# Designing a minibinder for a polymer-forming cytoskeletal protein

A site built from β-strands and loops poses a mixed chemical problem: greasy side chains lie among charged groups and backbone atoms that give up water when covered. Here the site belongs to a polymer-forming cytoskeletal protein from Gammaproteobacteria, and the minibinder meets it mainly with its first strand and second helix.

Target sequence: MFDKSKKEPEKKAAAPAAKSSAPASKPASVSNSGQTTTIGASINLNGELKGNEDLLIQGQVEGNIFLKEHNLTIGEQGKIKANAFAKTITVRGELTGDLNGLDKVTITSTGRVRGNIIAPKVILEEGATFKGSIDMDAKAGKPAAQPASAKSA

Starting binder: SPPRYTPIFLRPGRPPMVFELAADASEAEARRRMRAFIRAYRRMPGPSARLLALMRMMFRNILERIRARNQ

The two are predicted to dock like this:
């Protein structure tokens, strides 16, 4: 009769079991996201995001973001009121707060940033908007990169 | 390790434009280099008012930091 009417699920995470196994024709490339997590545009978060993986934020985040030696990208739909700490930070949407990039901070052509930027390199694409201060002498709070230099191997 | 100010400005399909200034430069030297950089940009094809505004904002930021260090 119907095989899916009952999944009152919780969330559905369990989506359908797709039993179909149909699938392999995988797109073979980035589906694995273990390396990059996306926060979708409908998501509103308030709090602290901590992790050791690359993160794309297309929703709204308030609070703090800590991605030790990984890359943070704020998508064009992203609206962030947070302090962010990452290896690289790329802003295509809106961010208010302080940015601390171990390697660099990039504000792309659609990016709008207000606040302080601390990074050894700051890259501004034509069209970007920034208001605030920028500190490229890497003074405080940026430690660590050296020791492990590749430890992650 | 001497600090430096190195903002980089990108345009689609064009090489990066890099400004460099030693952090111990005088305010007069900084202003002179900044004016030359903007003048060079204005000679390029298709200068954009938005990118000019961004350059000026960045340069004001750097000048404010230089003045704060001139105690």
């Amino acid at each position: 009769m119907f095989d899916k009417s009952k999944k009152e699920p919780e969330k559905k995470a369990a989506a359908p079991a797709a039993k179909s196994s149909a699938p392999a024709s995988k797109p073979a490339s980035v589906s694995n996201s273990g390396q990059t997590t996306t926060i979708g545009a409908s998501i509103n978060l308030n709090g602290e995001l901590k992790g050791n993986e690359d993160l794309l934020i297309q929703g709204q985040v308030e609070g703090n973001i800590f991605l030790k030696e990984h890359n943070l990208t704020i998508g064009e739909q992203g609206k962030i009121k947070a302090n962010a700490f990452a290896k690289t930070i790329t802003v295509r949407g809106e961010l208010t707060g302080d940015l601390n990039g171990l390697d660099k901070v990039t504000i792309t052509s659609t990016g709008r940033v207000r606040g302080n930027i601390i990074a050894p390199k700051v890259i501004l694409e034509e069209g970007a908007t920034f208001k605030g201060s920028i500190d490229m002498d890497a003074k405080a709070g940026k430690p660590a990169a050296q020791p492990a230099s590749a430890k992650s191997a | 390790s001497p600090p430096r100010y190195t903002p980089i400005f990108l345009r689609p399909g064009r090489p990066p434009m890099v400004f460099e200034l030693a952090a111990d430069a005088s305010e007069a030297e900084a202003r002179r280099r900044m004016r030359a950089f903007i003048r060079a940009y204005r000679r390029m094809p298709g200068p954009s008012a938005r990118l000019l505004a961004l350059m000026r904002m960045m340069f004001r930021n750097i000048l404010e930091r230089i003045r704060a260090r001139n105690q």

Each trial mutates the parent, the best binder so far. All structures, and all verdicts on binding, come from computation rather than measurement.

## Trial 1

Problem: Binder leucine 10 changes to isoleucine and methionine 57 to tryptophan. On the strand, Leu10 touches target Ile123 and Glu125; on the helix, Met57 touches target Phe130. What follows?

Solution: The variant is predicted to bind worse. It has no reliable pose, so contacts cannot explain the loss.

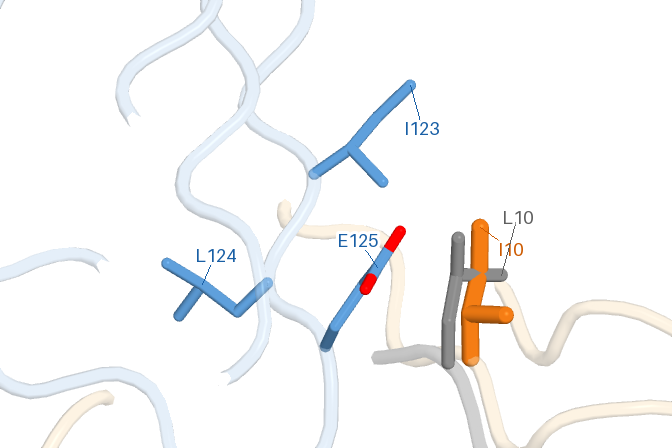
Leucine 10 to isoleucine, with the old side chain gray, the new one orange, and target Ile123, Leu124 and Glu125 blue. Here and below, any dashes link polar atoms that lie close in one sampled model; a bond that most other predictions lack is treated as absent in the text.

## Trial 2

Problem: Threonine 6 changes to isoleucine and leucine 51 to arginine. The strand's Thr6 grazes target Val122 and Met136, while the helix's Leu51 rests against target Glu126. How does binding respond?

Solution: This pair is predicted to bind far worse. No dependable complex emerges, and neither mutation can be singled out.

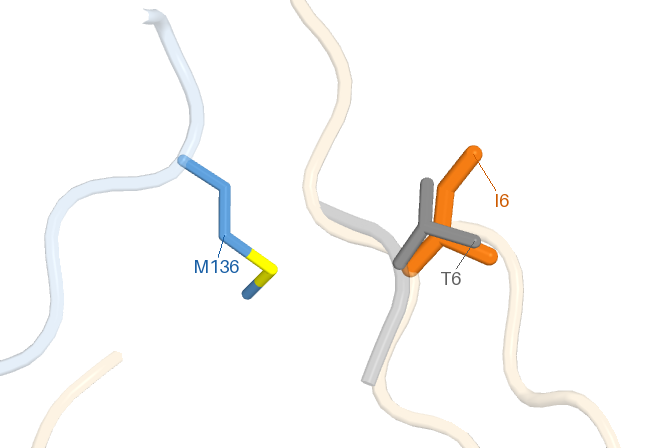
Threonine 6 to isoleucine near target Met136, overlaid on the parent's pose.

## Trial 3

Problem: The helix's Leu54 lies against target Leu124 and Ala128. What does mutating leucine 54 to histidine do?

Solution: The design is predicted to bind worse. Its placement is uncertain, but a rigid ring may fit this spot poorly.

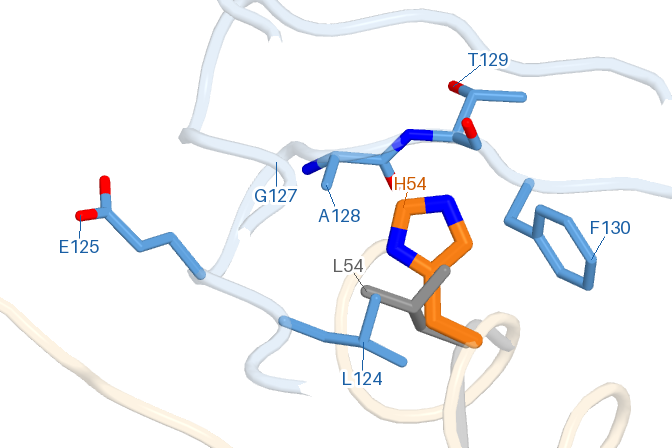
Leucine 54 to histidine near target Leu124, Ala128 and Phe130, overlaid on the parent's pose.

## Trial 4

Problem: What about leucine 54 to aspartate, starting from the same contacts with target Leu124 and Ala128?

Solution: With aspartate, the binder is predicted to bind far worse. No trustworthy pose results; burying a short, charged side chain beside nonpolar groups is plausibly costly.

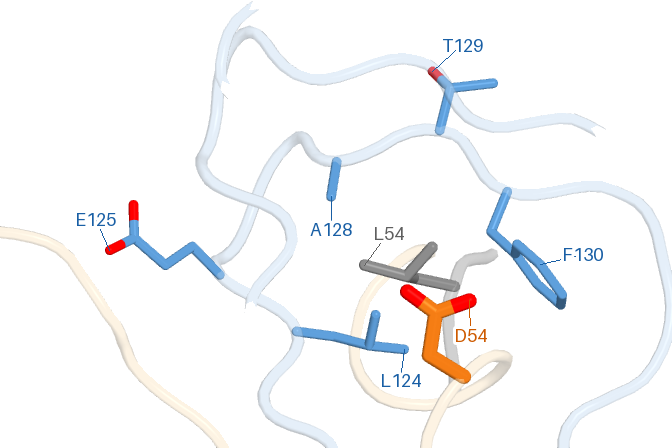
Leucine 54 to aspartate near target Leu124, Ala128 and Phe130.

## Trial 5

Problem: Tyrosine 5 changes to glutamine and proline 7 to isoleucine. Both original strand residues lean on target Met136. What is the effect?

Solution: The variant is predicted to bind far better and becomes the parent. Both new residues touch Met136, and Gln5 hydrogen-bonds to its backbone. Between them, binder Thr6 gains backbone hydrogen bonds with target Pro120 and Val122. Removing proline's constraint may let the strands pair further, though the two mutations are not tested separately.

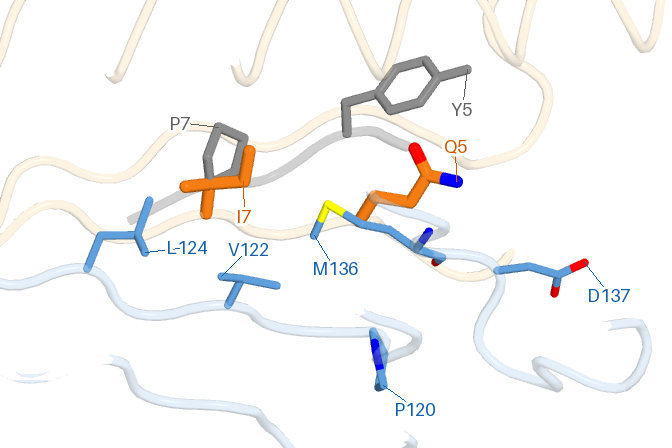
Tyrosine 5 to glutamine and proline 7 to isoleucine near target Pro120, Val122 and Met136.

## Trial 6

Problem: On the helix, leucine 54 changes to serine and methionine 58 to asparagine. Both old residues contact target Leu124, and Met58 also meets Phe130 and Ile134. How does the pair fare?

Solution: It is predicted to bind far worse. The pose is unresolved; two shorter polar side chains probably cover this greasy patch poorly.

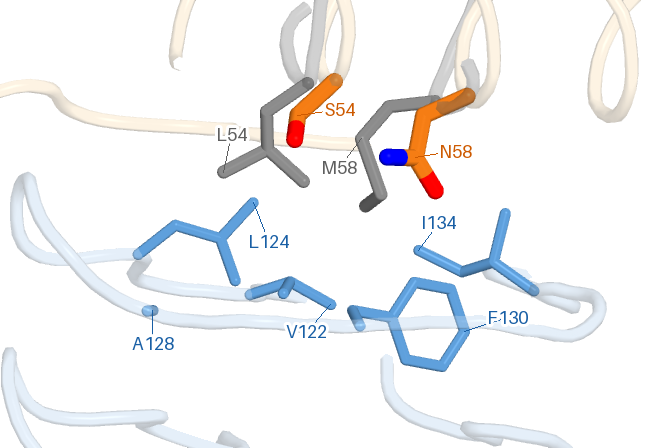
Leucine 54 to serine and methionine 58 to asparagine near target Leu124, Phe130 and Ile134, overlaid on the parent's pose.

## Trial 7

Problem: Pro3, in a binder loop, has no lasting target contact. What comes of mutating proline 3 to lysine?

Solution: The variant is predicted to bind about as well, and the parent stays. Lys3 only brushes target Ala138 and Lys139, suggesting a peripheral position.

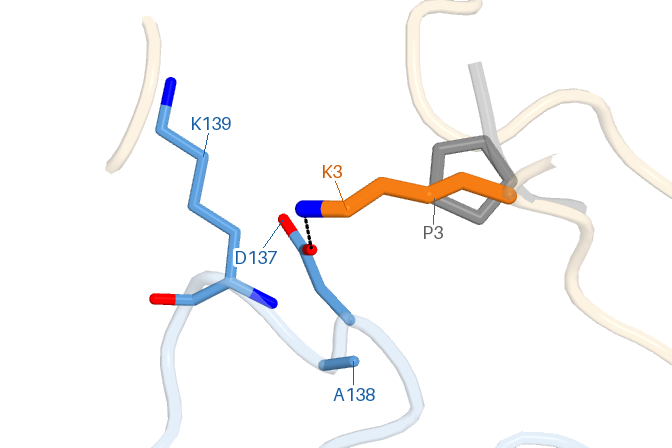
Proline 3 to lysine near target Asp137, Ala138 and Lys139.

## Trial 8

Problem: Threonine 6 changes to tyrosine and arginine 65 to lysine. Thr6 pairs with the target backbone and touches Lys121; the helix's Arg65 forms a salt bridge with target Asp135. What happens?

Solution: This design is predicted to bind far worse. Tyr6 preserves the strand contacts, but Lys65 loses the bridge. Lysine's shorter reach may be responsible, although tyrosine could contribute.

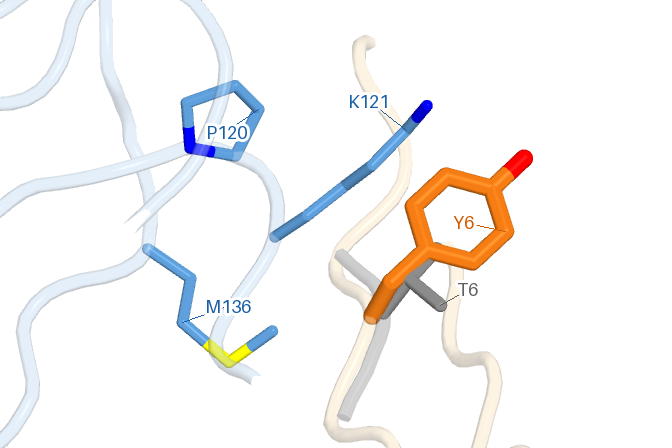
Threonine 6 to tyrosine near target Pro120, Lys121 and Met136.

## Trial 9

Problem: Binder Leu10 touches target Ile123 and Glu125 and pairs with the backbone of Leu124 and Glu126. How does leucine 10 to phenylalanine compare?

Solution: The mutant is predicted to bind far worse. Phe10 retains the backbone bonds and Glu125 contact but loses Ile123, perhaps because the ring cannot nestle there. A new salt bridge from binder Arg11 to target Glu126 evidently does not compensate.

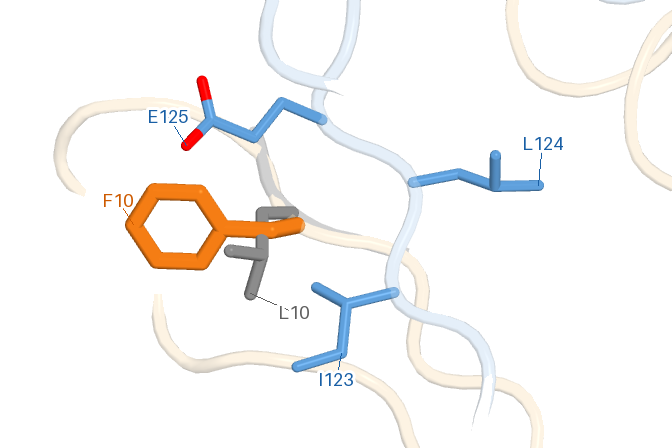
Leucine 10 to phenylalanine near target Ile123, Leu124 and Glu125.

## Trial 10

Problem: Leucine 10 to phenylalanine now comes with isoleucine 62 to valine. Leu10 has the contacts just described, and the helix's Ile62 skims target Ile134 and Met136. What results?

Solution: The combination is predicted to bind far worse than the parent. Phe10 again misses Ile123, and Val62 only grazes Ile134. Given trial 9, phenylalanine probably suffices to explain the loss.

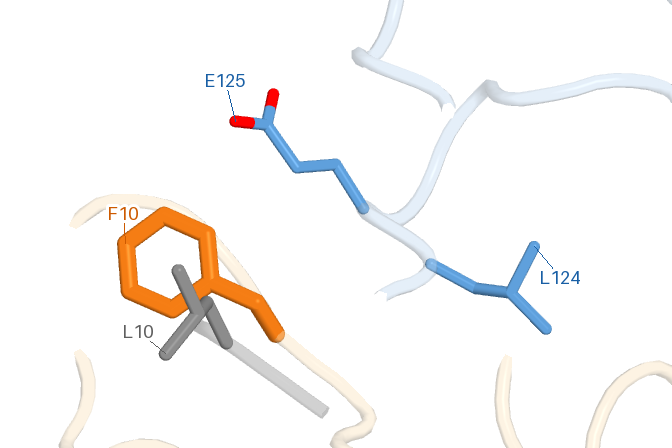
Leucine 10 to phenylalanine near target Leu124 and Glu125, with the parent overlaid on the new pose.

## Trial 11

Problem: Leucine 21 changes to isoleucine and methionine 58 to leucine. Leu21, on the second strand, has no stable target contact; Met58 meets target Leu124, Phe130 and Ile134. How does binding respond?

Solution: Predicted to bind better, this variant becomes the parent. Ile21 brushes target Met136, Leu58 keeps Phe130 and Ile134, and binder Leu54 gains contact with Phe130. The nonpolar surfaces may fit more snugly, through either mutation or both.

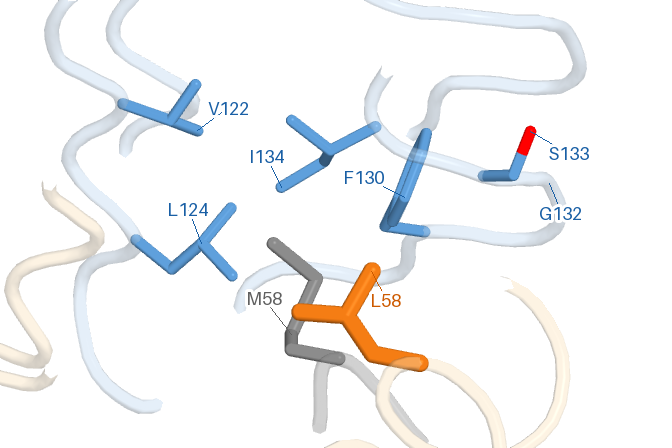
Methionine 58 to leucine near target Leu124, Phe130 and Ile134.

## Trial 12

Problem: Isoleucine 7 changes to glutamate and leucine 54 to methionine. In this parent, Ile7 contacts target Ile134, and Leu54 contacts target Phe130. What follows?

Solution: The pair is predicted to bind far worse. Charge beside greasy Ile134 is a possible cause, but there is no credible pose, and methionine's part is unknown.

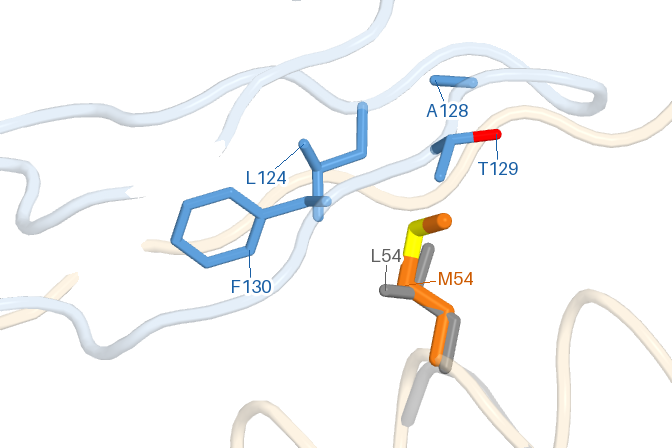
Leucine 54 to methionine near target Leu124 and Phe130, overlaid on the parent's pose.

## Trial 13

Problem: Binder Leu54 rests on target Phe130. What does leucine 54 to glutamine do?

Solution: The mutant is predicted to bind better and is carried forward. Gln54 still lies against Phe130 and also hydrogen-bonds to its backbone. A neutral, flexible amide seems to offer a reach and geometry that histidine and aspartate lack, though those were tried in an earlier parent.

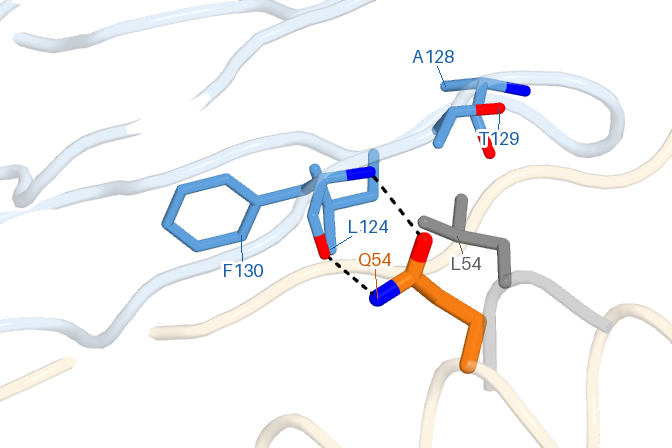
Leucine 54 to glutamine near target Leu124, Ala128 and Phe130.

## Trial 14

Problem: Glutamine 54 changes to phenylalanine and asparagine 61 to glutamine. From the helix, Gln54 hydrogen-bonds to the target backbone at Phe130, while Asn61 bonds to target Gly132 and Ser133. What is the effect?

Solution: This variant is predicted to bind far worse. Phe54 touches target Leu124 and Phe130, and Gln61 touches Ser133, but those hydrogen bonds vanish. Packing apparently cannot replace them, though each mutation's share is unknown.

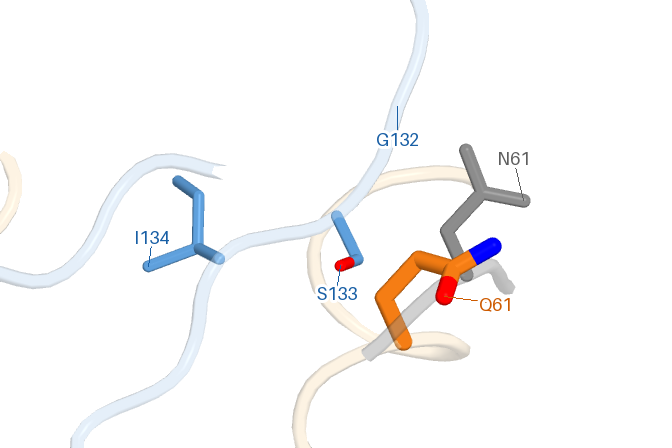
Asparagine 61 to glutamine near target Gly132, Ser133 and Ile134.

## Trial 15

Problem: Glutamine 5 changes to methionine and arginine 69 to histidine. Gln5 now bonds to the backbone of target Ala119 and Pro120 and touches Ile134 and Met136; the helix's Arg69 grazes target Asp137. What happens?

Solution: The design is predicted to bind far worse. Met5 keeps the packing without the hydrogen bonds, His69 makes no lasting contact, and binder Gln54 loses its bond to Phe130. The missing amide at position 5 is a likely cause, but is not isolated.

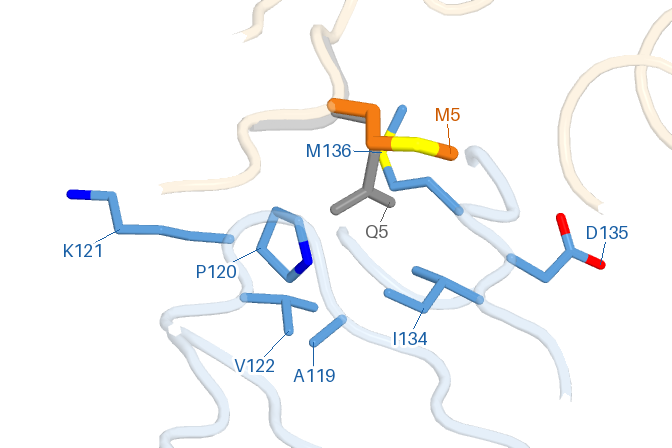
Glutamine 5 to methionine near target Ala119, Pro120, Ile134 and Met136.

## Trial 16

Problem: Binder Leu10 still lies against target Ile123 and Glu125. How does leucine 10 to glutamate fare?

Solution: Predicted binding is essentially unchanged, so the parent stays. Glu10 keeps both contacts and the backbone pairing, despite the like charge on Glu125. Reaching Ile123 may matter more here than being nonpolar.

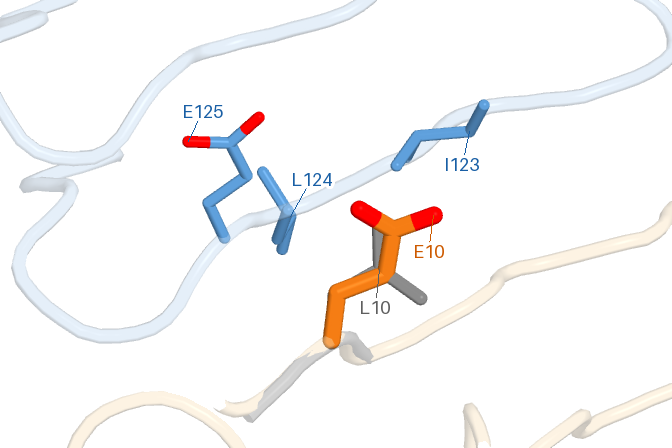
Leucine 10 to glutamate near target Ile123, Leu124 and Glu125.

## What this target wants

The best design, from trial 13, is predicted to bind far better than the start. It carries tyrosine 5 to glutamine, proline 7 to isoleucine, leucine 21 to isoleucine, leucine 54 to glutamine and methionine 58 to leucine.

Final binder: SPPRQTIIFLRPGRPPMVFEIAADASEAEARRRMRAFIRAYRRMPGPSARLLAQMRMLFRNILERIRARNQ

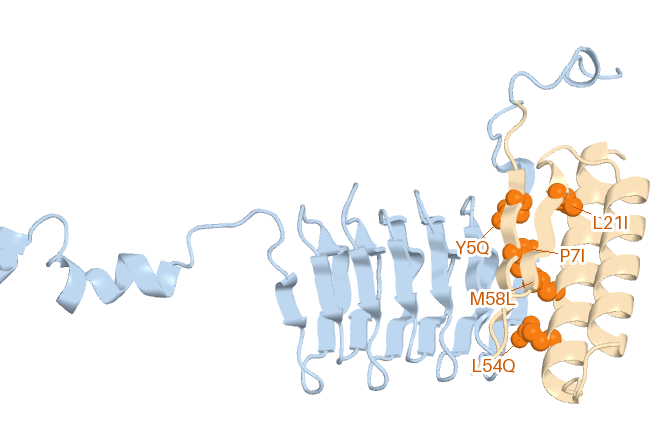
The final complex, with the target pale blue, the binder pale orange and the mutated side chains as orange spheres.

The predictions favor a binder strand whose positions 6, 8 and 10 pair with the target backbone from Pro120 to Glu126. Aliphatic binder residues Ile7, Ile21 and Leu58 cover the target patch formed by Phe130, Ile134 and Met136. Neutral amides on binder Gln5, Gln54 and Asn61 bond to target backbone, while Arg65 bridges to target Asp135.

They disfavor phenylalanine at binder position 10 and histidine or aspartate at 54. Less certainly, because the mutations come in pairs, they argue against proline or glutamate at 7, a short polar residue at 58, and replacing Gln5, Asn61 or Arg65.